Side-chain edits to a minibinder against TetR

The target is a TetR regulatory protein from Bacillota. Its binding site is a mostly helical surface with a hydrophobic centre and a polar, charged rim. The structures and binding outcomes described here are all predictions, with no affinity measurements behind them.

Target sequence: MGRKTNKMSPSEKILHTAFECLSARGYANVSMRNIADEAGVALSQLTYYYRNKETLFLEVIHLMMLQYLREIEKKLETAADTKQKLASLIEFFKDLLRDNPKLLKLFIDFTAQALWIPSFREHLDNLFHRLAELIERNLLTDTETANRYPGYSAQSVSKLILGALFGTSIQIILGSSRDDSLESLYLAESLLN

Starting binder, 63 residues: MESVWDLYDKLSPERRRRFFLYLAMRVREGLAPSGVDNLTEEELREAWDKFMEAMEEEDAEEQ

Folding the sequences together gives this model.
């Protein structure tokens, strides 16, 4: 007692293990018992913190989405103008595909599960709205930019940009060559012109 | 003086993920009662200091 240790708490260890299992094997292929065994905790301890797999996955997703939103907002905030903000957004997706594909895979899996799980759908809808709002706030609030798309709301244009970036990212993850597919990400600049 | 989020940006992707998991733990244990979405400056700074202490100890043990 009293000796400092560098060990994760049970709840932190459970969340970390869940992220690794879910991102590696997919939601459908992971059980609460699998996660408990890998985390080195009793199943009853796991269910004390998180009642079921849906709740655990939702918490993992919620935390990762908060991290994601903060990181992209920070990157957009530090850019000097709309042109640099667009370049930063594209670089953010490029960096995500290169350095953190587990997060993107987890998000794609969550999107698929959200089609059938109402609580996931509600969170996903909120996340897409917040991402579109970030794009609108940073790239489309300029009076000149807003006037470029007459007859369409800035919100709708932002959702299209988000959809194009997300859909392109899926194709890159599934493809055999990442460098050939990145051209599609740079087309987002023409959508704002 | 650098903000916690400026220091956070210098972490590896894994360490950034772990910090968010650590925040969730602190909220659950009542050490950050404002919640992950609304952390006060004080809650955030204390979480950062404790997290970095744990990471430094982990790095020393792995050498």
């Amino acid at each position: 007692m009293g000796r400092k240790t560098n060990k994760m708490s049970p709840s932190e260890k459970i969340l970390h293990t869940a992220f690794e299992c879910l991102s590696a094997r997919g939601y459908a292929n992971v059980s609460m018992r699998n996660i408990a065994d890998e985390a080195g905790v009793a199943l009853s301890q796991l269910t004390y913190y998180y009642r079921n797999k849906e709740t655990l996955f939702l918490e993992v997703i919620h935390l990762m989405m908060l991290q994601y939103l903060r990181e992209i907002e920070k990157k957009l905030e530090t850019a000097a103008d709309t042109k640099q903000k667009l370049a930063s957004l594209i670089e953010f997706f490029k960096d995500l595909l290169r350095d953190n594909p587990k997060l993107l895979k987890l998000f794609i899996d969550f999107t698929a599960q959200a089609l059938w799980i109402p609580s996931f759908r509600e969170h996903l809808d909120n996340l897409f709205h917040r991402l579109a709002e970030l794009i609108e706030r940073n790239l489309l609030t300029d009076t000149e930019t807003a006037n470029r798309y007459p007859g369409y709301s800035a919100q709708s244009v932002s959702k299209l940009i988000l959809g194009a970036l997300f859909g392109t990212s899926i194709q890159i993850i599934l493809g055999s060559s990442r460098d050939d597919s990145l051209e599609s990400l740079y087309l987002a600049e023409s959508l704002l012109n | 003086m650098e903000s916690v989020w400026d220091l956070y940006d210098k972490l590896s992707p894994e360490r950034r993920r772990r910090f968010f998991l650590y925040l969730a733990m602190r909220v659950r244990e009542g050490l950050a009662p404002s919640g992950v979405d609304n952390l006060t400056e004080e809650e955030l700074r204390e979480a950062w200091d404790k997290f970095m202490e744990a990471m430094e100890e982990e790095d020393a043990e792995e050498q």

Helix 2 of the starting binder lays F20, L21 and A24 over a patch that includes TetR L15, L63, M64 and L66, while helix 1 meets TetR R70, E71 and K74. Each round edits the incumbent, the best design so far. Residues belong to the binder unless marked as TetR's.

1. V36->D is predicted to impair binding. The loop valine rests against TetR L63 and L66, and with aspartate there the binder cannot be placed reliably. A carboxylate beside two leucines probably gives up water without gaining a polar partner.

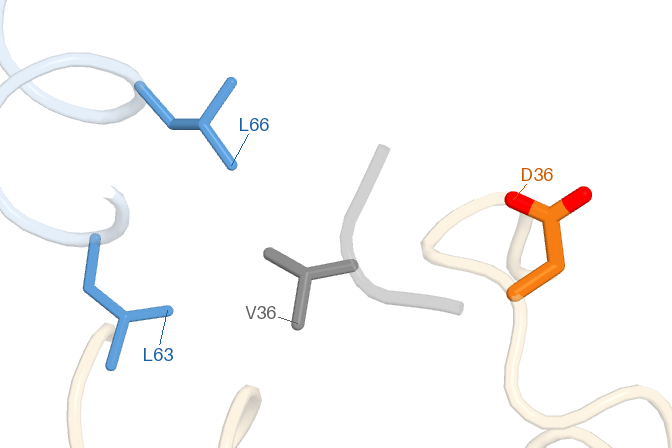
V36->D laid onto the incumbent's pose near TetR L63 and L66, with the old side chain gray, the new one orange and target residues blue. The close-ups each come from a single predicted structure, whose polar contacts are dashed; the text follows the consensus of the predictions, so the two can differ.

2. With E29->Y, computed binding goes down sharply. E29, in helix 2, only grazes TetR S9, and the variant has no dependable pose. So faint a contact does not explain the size of the loss.

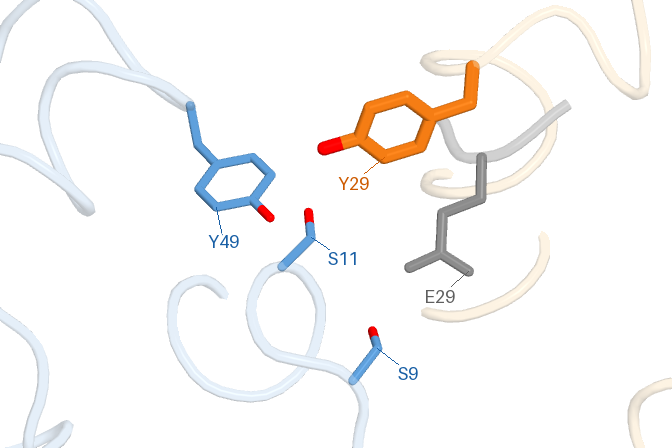
E29->Y beside TetR S9, S11 and Y49.

3. R28->S, A54->T and M55->S make the design far less likely to bind, by the model. R28, in helix 2, lies against TetR Y49 and Y50 and hydrogen-bonds to the latter. In helix 3, A54 just brushes TetR N6 and M55 has no lasting contact. The variant's placement is uncertain. Losing arginine's reach is a plausible cause, though the edits are not separated.

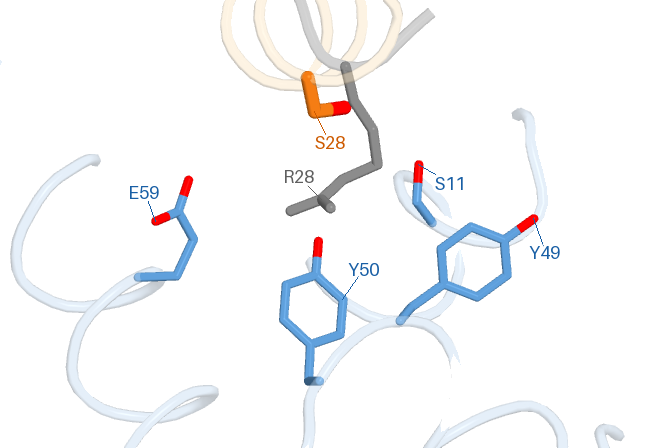
R28->S near TetR Y49, Y50 and E59.

4. Predicted affinity is much lower with E14->L, R28->I and E57->N. In the incumbent, E14 skims TetR H16, E57 meets TetR N6 and R28 engages the target's tyrosine pair. No convincing complex emerges for the variant. Isoleucine cannot supply arginine's side-chain hydrogen bonds, which may be part of the cost.

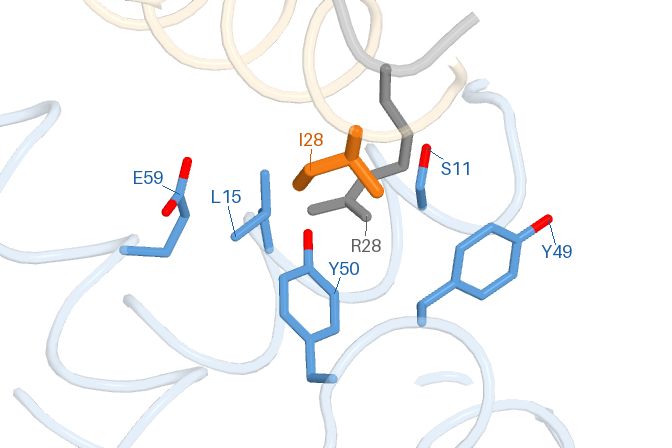
R28->I among TetR L15, Y49, Y50 and E59.

5. Together, W5->E and L21->K are predicted to be severely damaging. W5 in helix 1 lies along TetR R70, and L21 nestles among TetR L15, H16 and M64. The variant finds no reliable pose. Burying lysine in this largely nonpolar patch is probably costly, but removing the tryptophan may also matter.

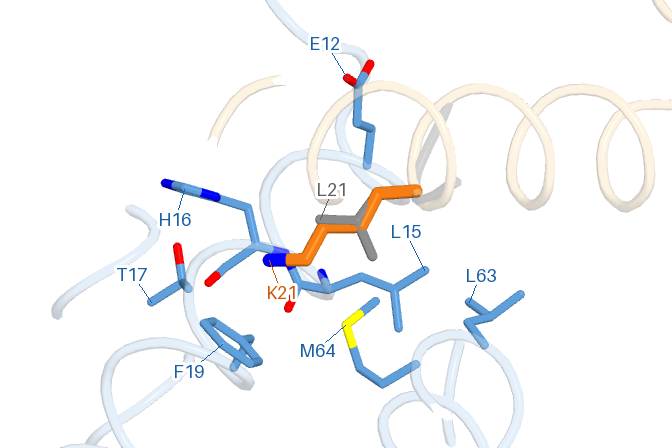
L21->K laid onto the incumbent's pose, with TetR L15, H16, F19, L63 and M64.

6. F20->T with R28->L is predicted to impair binding greatly. F20 covers TetR L66 and Q67, R28 meets TetR Y49 and Y50, and the edited binder cannot be positioned with confidence. Both replacements are shorter, so two separate footholds of helix 2 may weaken at once.

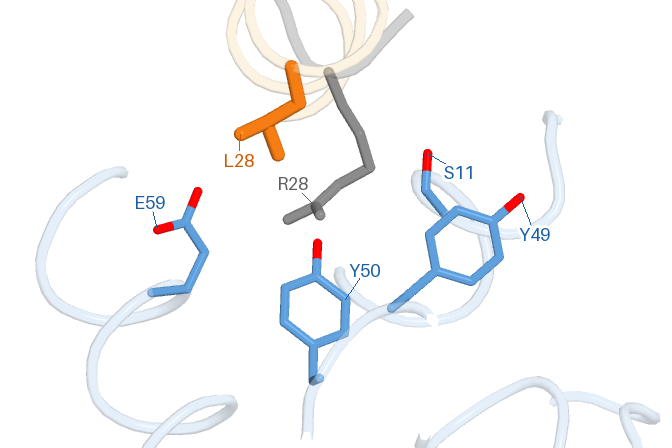
R28->L laid onto the incumbent's pose near TetR Y49 and Y50.

7. L21->F is predicted to improve binding and is carried forward. Phenylalanine keeps leucine's contacts with TetR L15, H16 and M64 and also reaches TetR F19 and L63. The larger ring appears to fill the hydrophobic centre more completely.

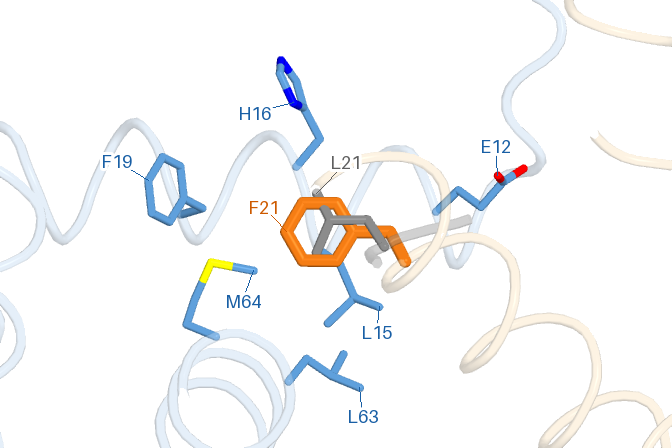
L21->F among TetR L15, H16, F19, L63 and M64.

8. With F21->Y and M25->Y, computed binding goes up, and both edits enter the incumbent. Y21 retains TetR L15, H16 and L63, gives up TetR F19 and M64, and gains TetR E12. Y25, a helical turn away, adds TetR S9 to methionine's contact with TetR E12, while R17 loses touch with TetR M64. Tyrosine's ring and hydroxyl may suit this border between nonpolar and polar surface, but neither edit can be credited alone.

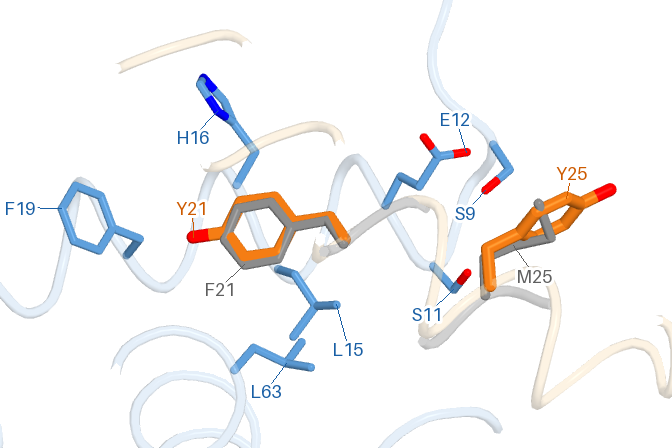
F21->Y and M25->Y with TetR S9, E12, L15, H16 and L63.

9. Y21->F, A24->V and Y25->Q leave predicted affinity lower. F21 keeps only TetR E12 and L15, and Q25 trades the tyrosine's contacts for a hydrogen bond to TetR Y50. Where alanine meets TetR L63, valine also reaches TetR E59 and H62. The binder shifts, gaining contacts that include a salt bridge from R18 to TetR E12. However, D6 loses its salt bridge to TetR K74, and Y8 and R16 lose their polar links to TetR E71. Added bulk at position 24 may contribute to the displacement.

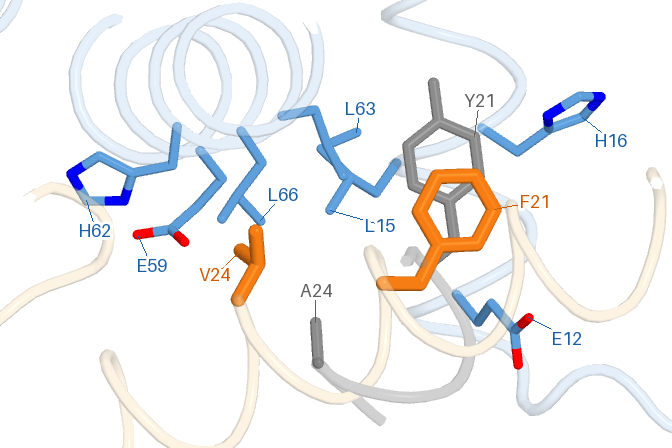
Y21->F and A24->V with TetR E12, L15, E59, H62 and L63.

10. E58->Q is predicted to be tolerated, with no clear gain, so the incumbent stays. Neither side chain holds a steady target contact from this helix 3 position, which is consistent with the charge mattering little in this design.

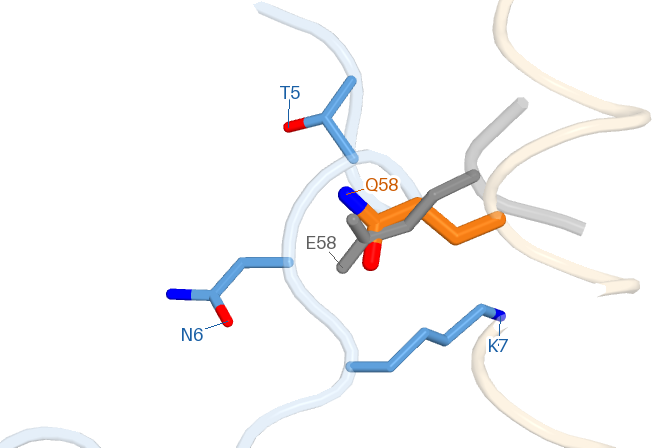
E58->Q near TetR T5, N6 and K7.

11. After R17->W, Y21->F and R28->L, the design is much less likely to bind, by the model. W17 touches TetR F19 as arginine does, and F21 loses TetR E12. L28 makes only glancing contacts, without arginine's hydrogen bonds to TetR Y50 and the backbone of TetR Y49. The pose also moves. The lost bonds are a likely contributor, though all three edits may share the blame.

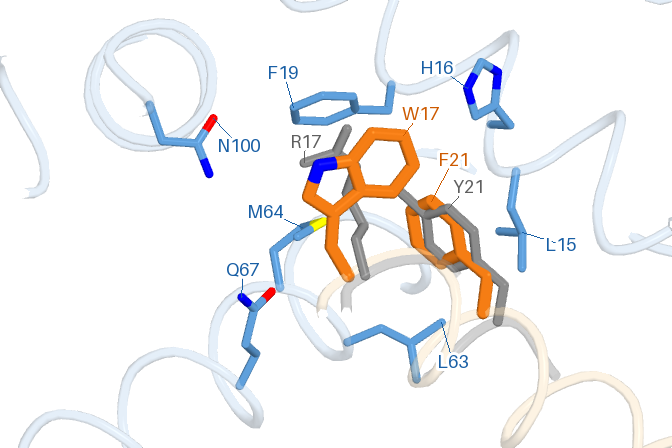
Y21->F and R17->W with TetR L15, H16, F19 and L63.

12. R17->Y is predicted to be damaging. Arginine lies against TetR F19, whereas tyrosine contacts TetR Q67 and hydrogen-bonds to TetR N100. Further along helix 2, R28 loses its bond to TetR Y50. The new contacts apparently do not make up for a flexible, positive side chain beside the target's aromatic ring.

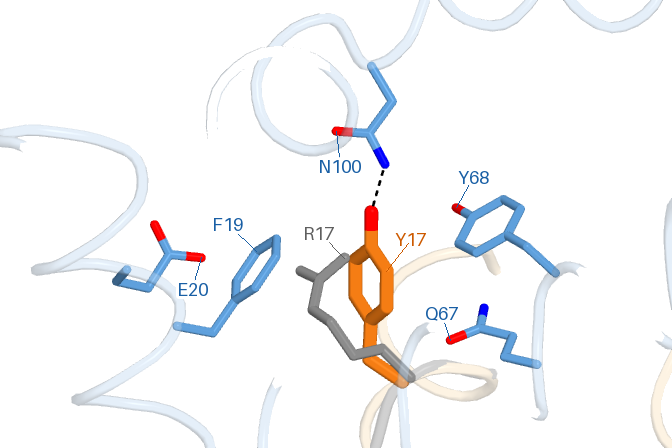
R17->Y with TetR F19, E20, Q67 and N100.

13. Computed binding goes down with R28->F. The ring settles against TetR Y48 and Y49 but cannot reproduce arginine's hydrogen bonds to TetR Y50 and the TetR Y49 backbone. This edit isolates position 28 and suggests that packing alone is a poor substitute for a long, charged hydrogen-bond donor.

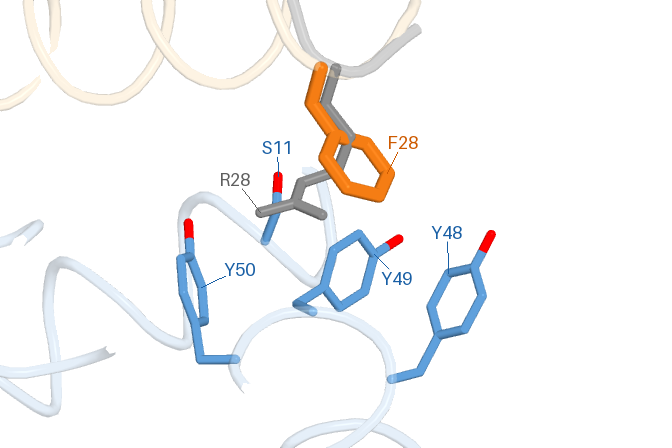
R28->F beside TetR Y48, Y49 and Y50.

14. E57->I leaves predicted affinity about the same and is not retained. Glutamate grazes TetR K4 and isoleucine grazes TetR N6. Such light contact with the target's N-terminal segment probably discriminates little between side chains.

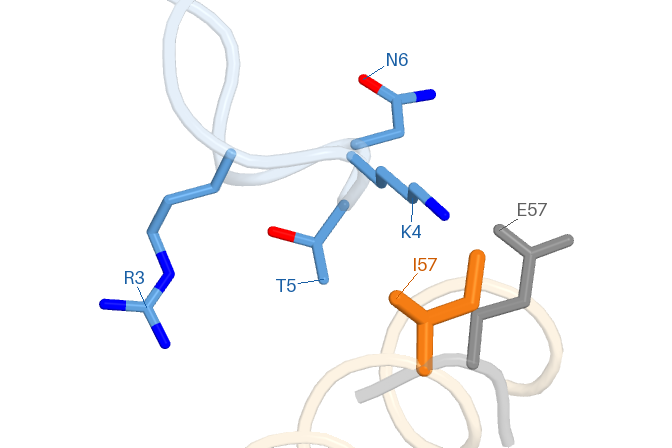
E57->I near TetR K4, T5 and N6.

15. The pair R17->Q and A24->H is predicted to impair binding. Q17 stays against TetR F19. H24 keeps alanine's contact with TetR L63, reaches TetR L15 and hydrogen-bonds to TetR Y50 and E59, while R28 loses its bond to TetR Y50. Crowding at position 24 or the missing charge at position 17 could outweigh the added contacts.

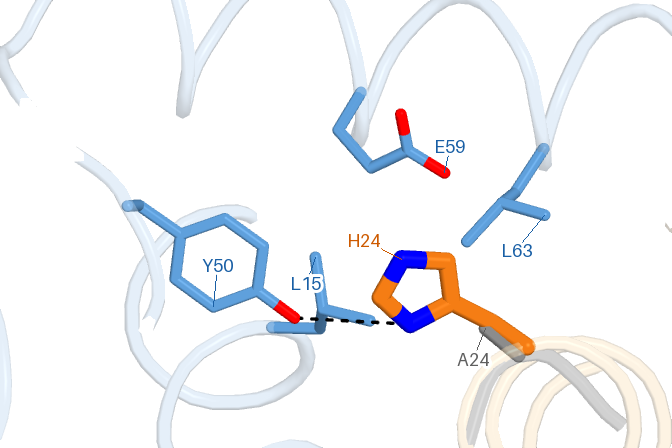
A24->H among TetR L15, Y50, E59 and L63.

16. With F20->I, Y21->F and R28->A, computed binding goes down steeply. I20 keeps TetR Q67 but exchanges TetR L66 for L63, D37 also loses TetR L66, and A28 has no stable contact. F21 and R17 regain TetR M64, and F21 otherwise sits as in round 7. Because phenylalanine serves well there, positions 20 and 28 are the likelier sources of so large a loss.

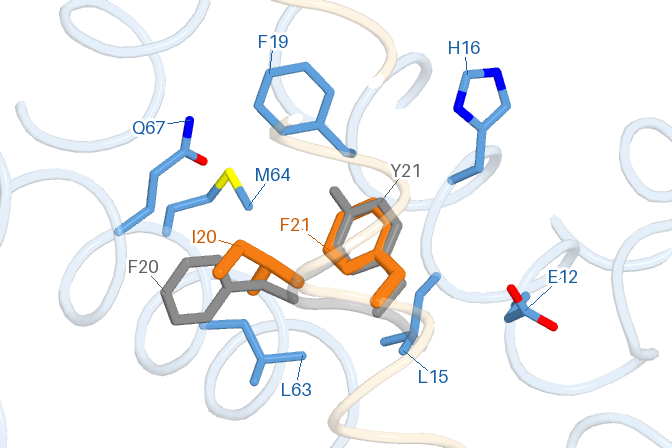
Y21->F and F20->I with TetR L15, F19, L63, M64 and Q67.

17. D37->E, A54->L and E62->T are predicted to be advantageous, and all are kept. In the loop, E37 stays against TetR L66 and replaces aspartate's hydrogen bond to TetR H62 with a salt bridge to TetR R130, plausibly through its longer reach. In helix 3, where A54 and E62 have no persistent contacts, L54 leans on TetR K7 and T62 brushes TetR T5. The gain belongs to the set, and comes despite Y21 losing TetR E12 and R28 losing its bond to TetR Y50.

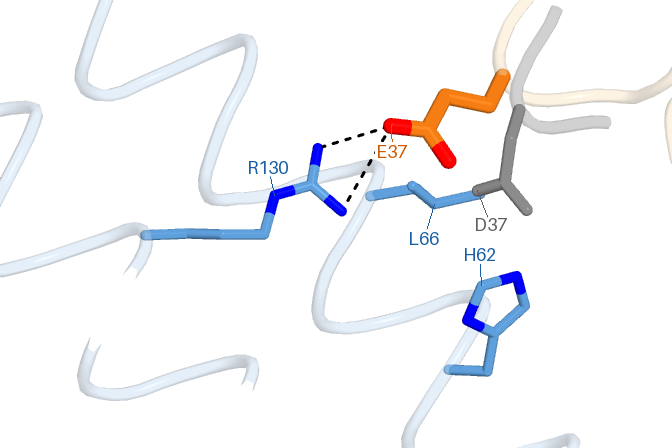
D37->E with TetR H62, L66 and R130.

The round 17 design is the best overall and is far more likely to bind than the start, by the model. It carries L21->Y, M25->Y, D37->E, A54->L and E62->T, and its interface is predicted with confidence.

Final binder: MESVWDLYDKLSPERRRRFFYYLAYRVREGLAPSGVENLTEEELREAWDKFMELMEEEDAETQ

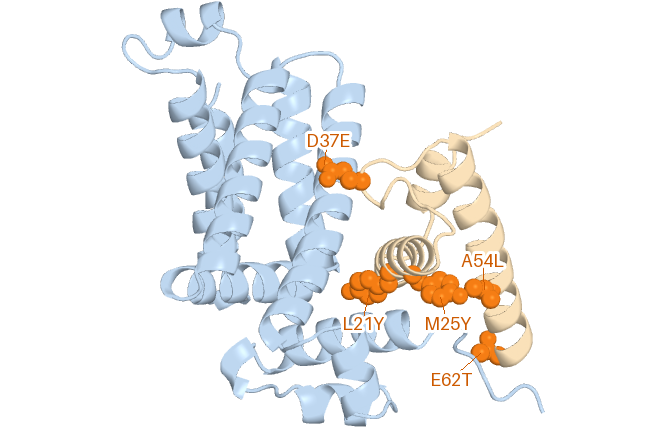
The whole final complex, with TetR pale blue, the binder pale orange and side chains that differ from the start as orange spheres.

The predictions favor a binder whose helix 2 covers the hydrophobic centre of the site. Position 21 prefers an aromatic ring against TetR L15, H16 and L63, and does best here as tyrosine paired with Y25. F20, a small A24 and a nonpolar V36 cover TetR L63 and L66, though the evidence for positions 20 and 24 comes only from combined edits. Arginine is favored at position 17, beside TetR F19 and E20, and at position 28, where it bonds to the TetR Y49 backbone.

Around this centre, the favored design complements the target's charges: D6 and D9 face the basic patch of TetR R70 and K74, R16 pairs with TetR E71, and E37 with TetR R130. Helix 3 adds contacts with TetR K7, although positions 57 and 58 tolerate the edits tried in an earlier incumbent. The predictions argue against aspartate at position 36, tyrosine at position 29 and replacing either R17 or R28. Less directly, they also disfavor charge at position 21, a smaller side chain at position 20 and bulk at position 24.